Q: The target is the hydrogenase maturation factor HypA from Chloroflexota.

Target sequence: MTIARSIIDIAIAAAEKAGARRVTRVNVIAGELRGIIPLQLTYCFGLMAENTIASGAQLGLEIVPVSGKCRRCDETFVVKEYRYICPKCQSEDVQTVSGTELRVKDIEVE

Starting nanobody: QVQLVESGGALVQPGGSLRLSCAASGFTFSGSIMRWYRQAPGKEREWVAGIYPRSGSTSYEDSVKGRFTISRDDARNTVYLQMNSLKPEDTAVYYCAKLKFTPDLPMEFYWGQGTQVTVSS

The predicted pose of the binder on its target:
Amino acid sequence: MTIARSIIDIAIAAAEKAGARRVTRVNVIAGELRGIIPLQLTYCFGLMAENTIASGAQLGLEIVPVSGKCRRCDETFVVKEYRYICPKCQSEDVQTVSGTELRVKDIEVE
Amino acid sequence: QVQLVESGGALVQPGGSLRLSCAASGFTFSGSIMRWYRQAPGKEREWVAGIYPRSGSTSYEDSVKGRFTISRDDARNTVYLQMNSLKPEDTAVYYCAKLKFTPDLPMEFYWGQGTQVTVSS
């Protein structure tokens, strides 16, 4: 619920800065580590957008996978099943470099 | 520079009414989402009410629904909180807030200095 309200408020603020009359689509980037349930977020978004300029807007959700960077060999790779092991050198000394994002990427307006 | 100045806080008896005002400057008020928050002694600051630009749609925390009314006057760059049927648990410092635009979550806000509301039994 709180995430959906935040997305709506950011989208509306962006639309107001652009002088738009309505928001028709909001595209969101969410890191895999955020644990977003897409159907639940979409449902909450629809409910909370009612009676705003975002009423009826579609929600697009792009999930960014967890990725890591090996501190030994600098290889960047997708972390699968939370296994932080470099596929090139087998080092476990890995820094997480994506998967925690949560942002409004862009909006479509009228 | 964004400035928010709250006023209207007072000592009132239970069942009384107050109207808070928040004078805003330094930004395009008519296009901004405005909110009221409150902070009771020993508690975290909590959201009370919000109002959207243009549509004027409002939202309220459950404990104040039917008693509090948020409104805005875009010509005077002012947001209001009409508080009726006040209870001792409404005692708090009340803050006006303006959303600070960023695409990232969590949201950030500009805050006023606050106005004290005391409901004594």

A: Every structure and binding outcome here is predicted rather than measured.

Q: The first candidate combines L99H, D104L and L105T in the binder's CDR3. What do the original residues touch, and what happens?

A: L99 rests on target D9, and D104 forms a salt bridge with target R103. L105 lies against target S6, I10 and L102, sharing a backbone hydrogen bond with L102. Predicted affinity decreases, and no reliable pose emerges. Losing the charge pair or the leucines' packing could be responsible.

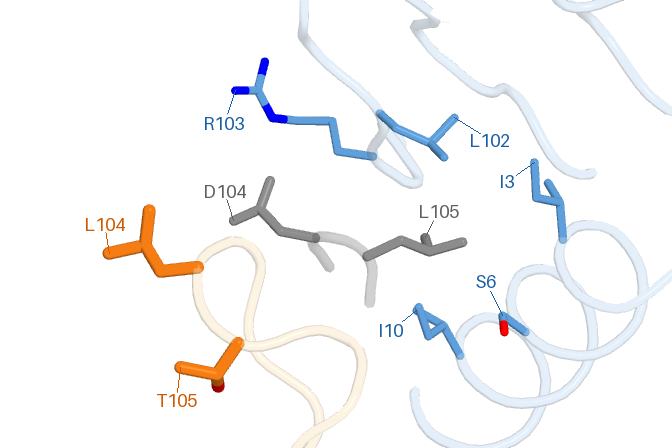
L105T and D104L, overlaid on the starting pose near target I10, L102 and R103, with old side chains gray, new ones orange and target residues blue. These views use one predicted model apiece and draw its polar contacts as dashes; the text counts only contacts that most of the models share.

Q: What about L105F alone, replacing that leucine against target I10 and L102?

A: The modelled interaction gets weaker, and the binder's placement is uncertain. Phenylalanine is also hydrophobic, so shape probably matters here.

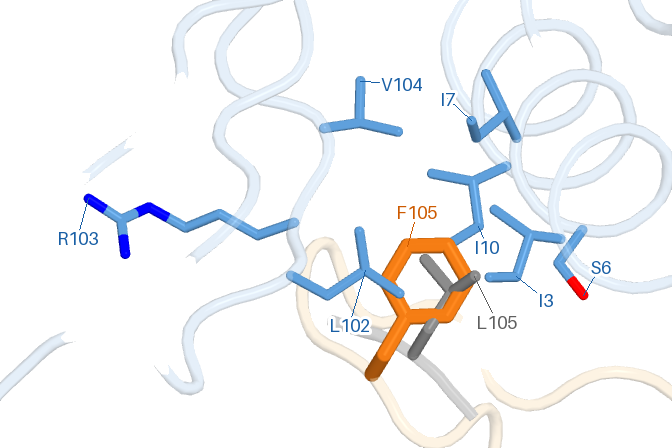
L105F among target S6, I7, I10 and L102.

Q: How does R54L in CDR2 fare?

A: R54 forms a salt bridge with target E16, hydrogen-bonds to the target backbone at A20, and touches target R21 and I53. With leucine, predicted affinity decreases. There is no dependable pose, but leucine's side chain can make neither polar interaction, a plausible cause.

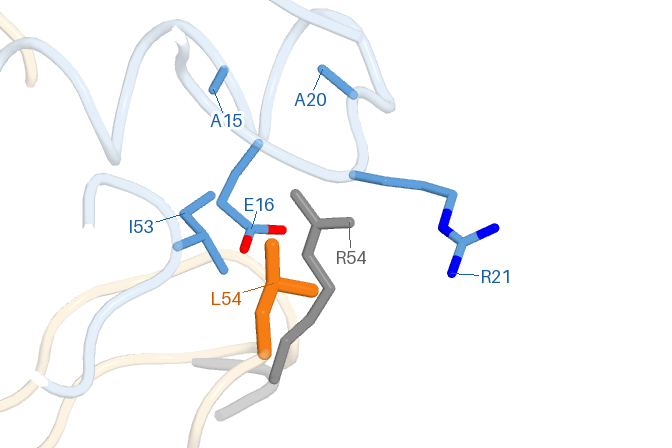
R54L, overlaid on the starting pose beside target E16, A20, R21 and I53.

Q: And Y52L, R54Y and S59W together?

A: Y52 hydrogen-bonds to target D9 and lies against target I12 and T52. R54 pairs with target E16, while S59 only grazes target R5. The modelled interaction weakens, leaving no trustworthy pose. Lost polar contacts may contribute, though no single substitution can be blamed.

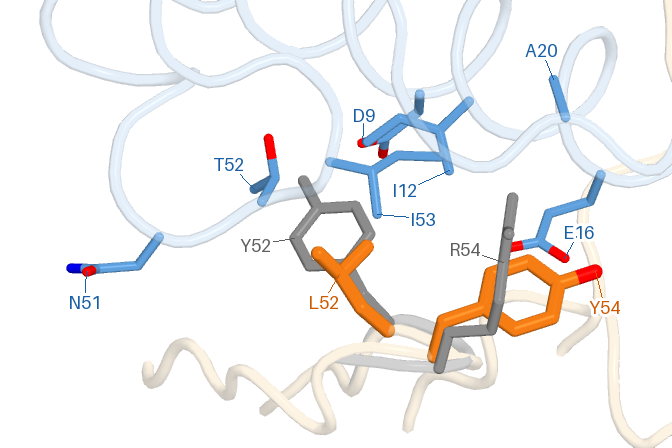
Y52L and R54Y, overlaid on the starting pose near target D9, I12 and E16.

Q: What do G31T, T102S and P103Y do?

A: G31 skims target E16, T102 skims target I10, and P103 shares a backbone hydrogen bond with target V104. Predicted affinity increases greatly, making this the current lead.

Y103 keeps the backbone bond and adds packing against target A14 and V104. T31 settles against target E16, while S102 stays marginal. Elsewhere, F101 reaches target I10, while R54 and L99 lose contact with target R21 and D9, respectively. Tyrosine covering a nonpolar patch is a plausible explanation, but the three substitutions share the credit.

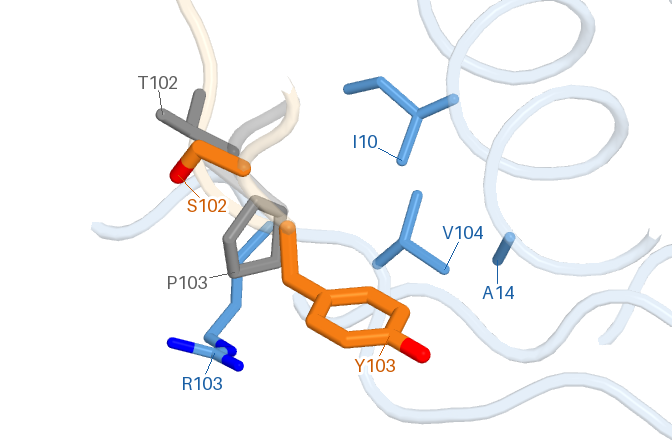
P103Y and T102S near target I10, A14 and V104.

Q: On that lead, what follows from I33L with R54L?

A: I33 sits against target D9 and I12, and R54 still engages target E16, A20 and I53. The modelled interaction gets weaker. L33 loses target I12, and L54 merely brushes target A20 and I53, although M107 gains target D9. The missing salt bridge probably contributes, since R54L is also unfavorable alone.

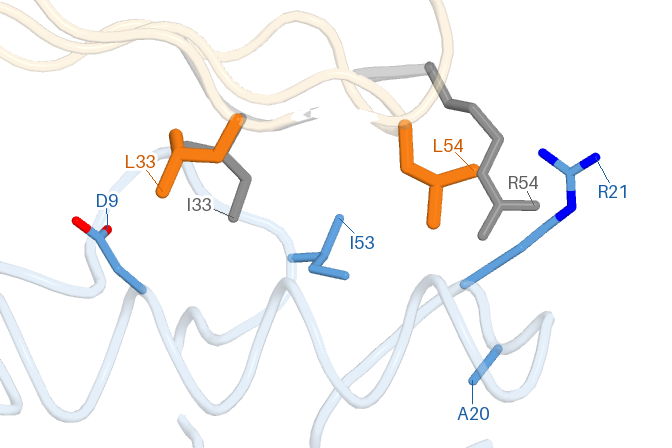
R54L and I33L near target D9, A20 and I53, with the old binder overlaid on the new pose.

Q: How about R54G, F101V and D104Y?

A: R54 and D104 form salt bridges with target E16 and R103, respectively, and F101 covers target I10, A13, A14 and K17. Predicted affinity decreases sharply. G54 makes no stable contact, V101 reaches only target A13 and K17, and Y104 leans on target R103 without pairing charges. Lost salt bridges and reduced helix coverage likely add up.

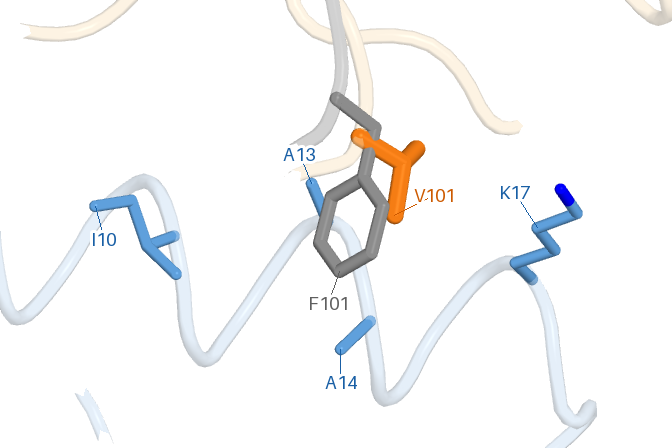
F101V facing target I10, A13, A14 and K17.

Q: What happens with I33T and R54K?

A: These replace the isoleucine on target D9 and I12 and the arginine on target E16. The result is a weaker modelled interaction. Neither new residue holds a lasting contact, and T31 and Y52 lose packing on target E16 and D9, respectively. Positive charge alone may be insufficient at binder position 54, though I33T clouds that inference.

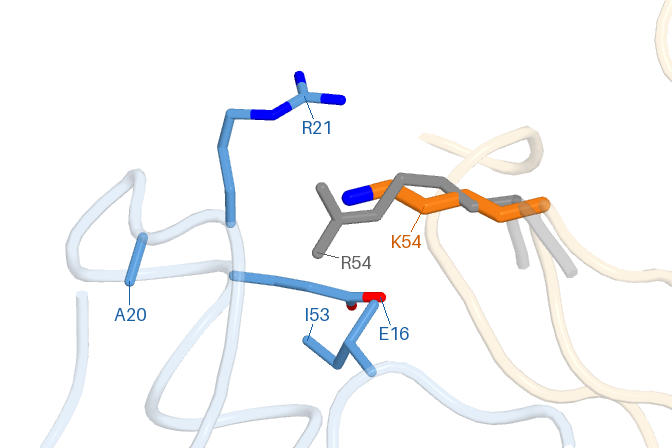
R54K near target E16, A20 and I53.

Q: And R35G, S59G and F101Y?

A: R35 forms a salt bridge with target D9, S59 hardly reaches target R5, and F101 lies along the target helix around A13. Predicted affinity decreases substantially. Without a credible pose, contacts cannot explain why. Tyrosine's hydroxyl might suit that surface poorly, or the glycines might loosen the binder.

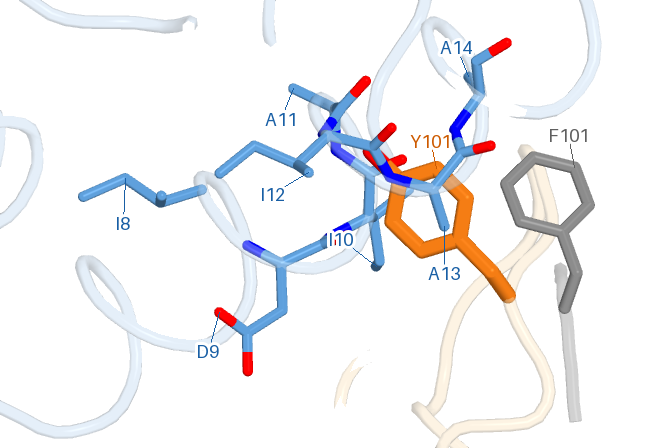
F101Y, overlaid on the lead's pose near target I10, A13 and A14.

Q: What comes of T31Y, R54G and F101D?

A: T31 and R54 both meet target E16, while F101 covers the neighboring helix surface. The modelled interaction gets much weaker, with no convincing placement. Removing arginine and putting a charge against target A13 and A14 are both plausible costs.

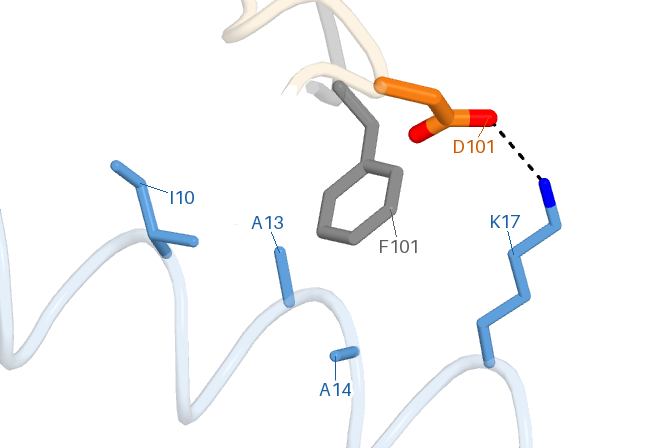
F101D beside target I10, A13, A14 and K17.

Q: What does T31R do alone?

A: T31, in CDR1, rests against target E16. Predicted affinity increases, and this candidate becomes the current lead. R31 also packs against that glutamate, while F101 loses target I10. Charge attraction may help, but the contacts do not clearly explain the gain.

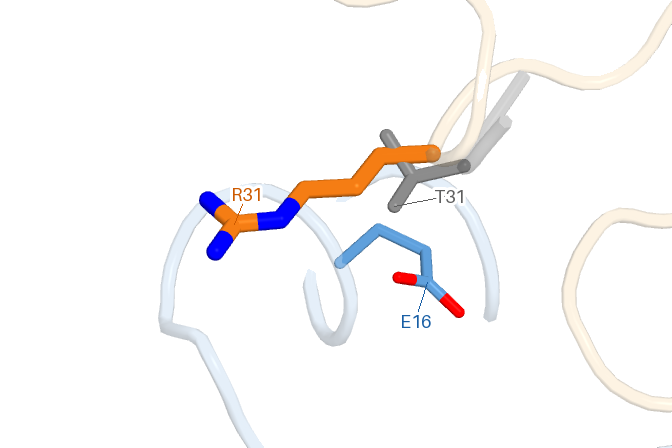
T31R beside target E16.

Q: How does Y52Q compare?

A: Y52 hydrogen-bonds to target D9 and covers target I12 and T52. There is a large decrease in predicted affinity. Glutamine scarcely reaches those residues, although binder framework residue W47 now meets target R5. The aromatic ring probably supplies packing while holding its hydroxyl in position, which a flexible amide cannot reproduce.

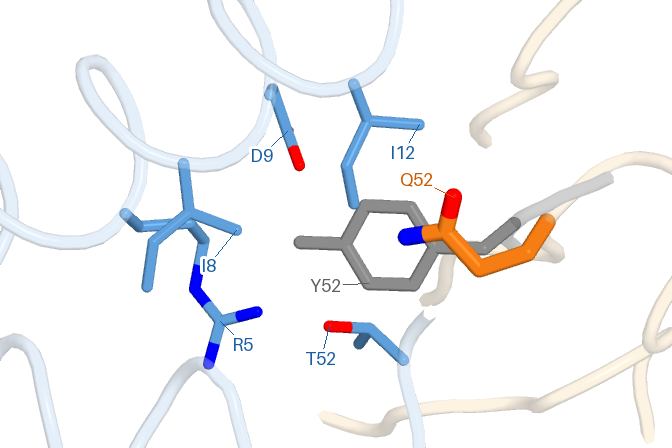
Y52Q near target D9, I12 and T52.

Q: What about Y103R with L105F?

A: Y103 covers target A14 and V104, and L105 contacts target S6, I10, L102 and R103. Both make backbone hydrogen bonds to the target strand. The modelled interaction becomes far weaker.

The new arginine keeps the bond to target V104 and adds one to the backbone of target K105, but loses tyrosine's packing. F105 gains target I7 yet loses the bond to target L102, and F101 loses target K17. The bulkier F105 may disturb strand pairing, consistent with L105F alone.

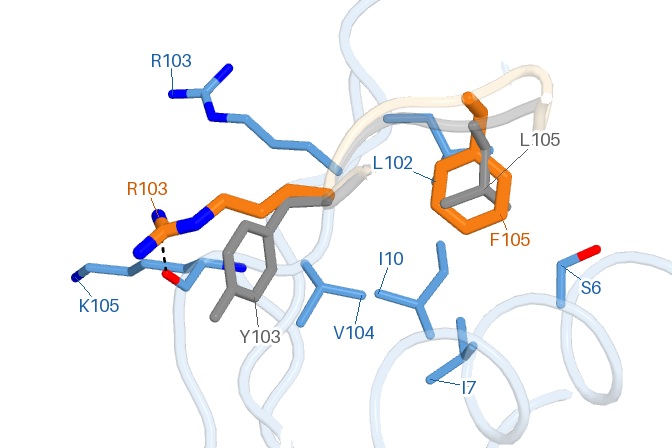
L105F and Y103R near target I10, L102, V104 and K105.

Q: And R35D with M107L?

A: R35 pairs with target D9, and M107 lies against target S6 and I10. The modelled interaction gets stronger, so both substitutions join the current lead. L107 keeps methionine's contacts, and L99 regains target D9. D35 sits close to that same aspartate, where like charges should repel, so the contacts leave the gain largely unexplained. Better leucine packing might outweigh the repulsion, but neither substitution is tested alone.

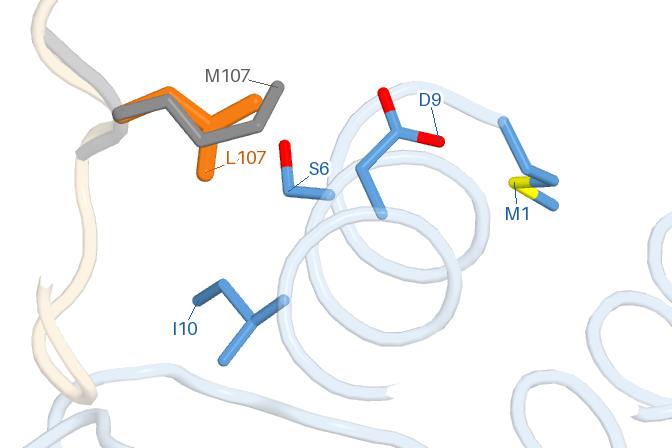
M107L near target S6, D9 and I10.

Q: What is the effect of F101W?

A: F101 now touches target A13, A14 and K17. Predicted affinity decreases steeply. Tryptophan loses target A13, while D35 pairs with target R5 and Y52 reaches target I8. This suggests that the larger ring shifts the binder on the helix.

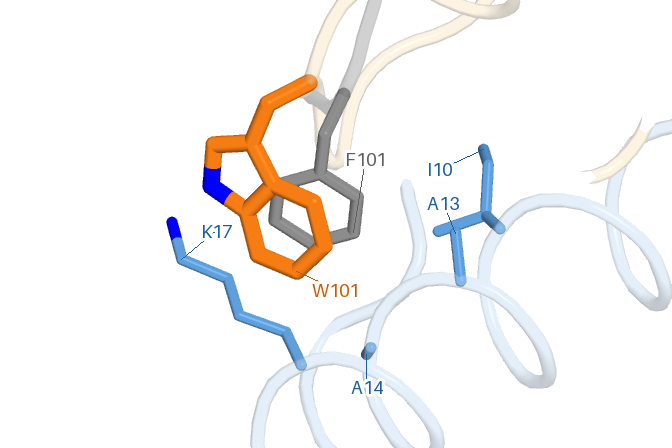
F101W facing target I10, A13, A14 and K17.

Q: And R31T?

A: In the current lead, R31 forms a salt bridge with target E16. Predicted affinity is essentially unchanged, so arginine stays. Threonine still rests against the glutamate, suggesting that this salt bridge adds little in this background.

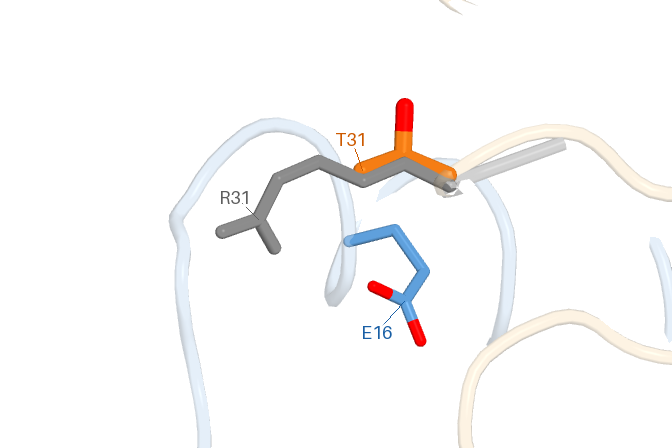
R31T beside target E16.

Q: Which design is best overall?

A: The one carrying G31R, R35D, T102S, P103Y and M107L. Its interface is confidently modelled, and its predicted affinity is far above the starting design's.

Final sequence: QVQLVESGGALVQPGGSLRLSCAASGFTFSRSIMDWYRQAPGKEREWVAGIYPRSGSTSYEDSVKGRFTISRDDARNTVYLQMNSLKPEDTAVYYCAKLKFSYDLPLEFYWGQGTQVTVSS

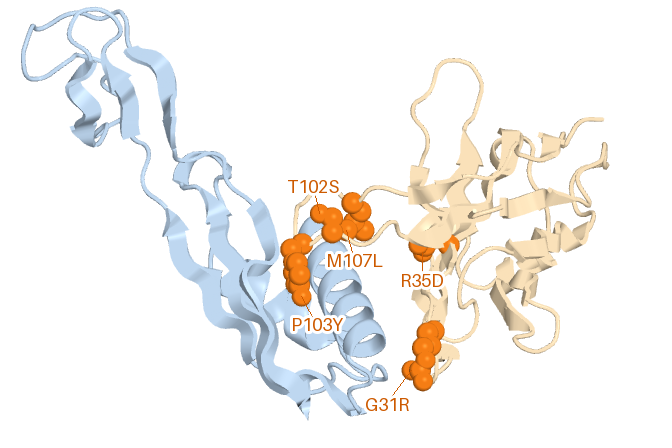
The final complex, with the target pale blue, the binder pale orange and side chains that differ from the start as orange spheres.

Q: What does this target want from a binder?

A: The predictions favor close-fitting hydrophobic side chains in CDR3: F101 on the target helix at A13 and A14, L107 on target S6 and I10, and Y103 and L105 combining packing with backbone bonds to target V104 and L102. In CDR2, they favor Y52 for its ring and hydrogen bond to target D9, and R54 for reaching target E16 and the A20 backbone. In CDR1, I33 covers target I12, position 31 accepts arginine or threonine, and D35's own value remains unclear.

They disfavor larger rings at binder position 101, phenylalanine at 105, glutamine at 52 and leucine at 54. Every candidate that replaces binder Y52, R54, F101 or L105 has lower predicted affinity, even when the substitution looks conservative.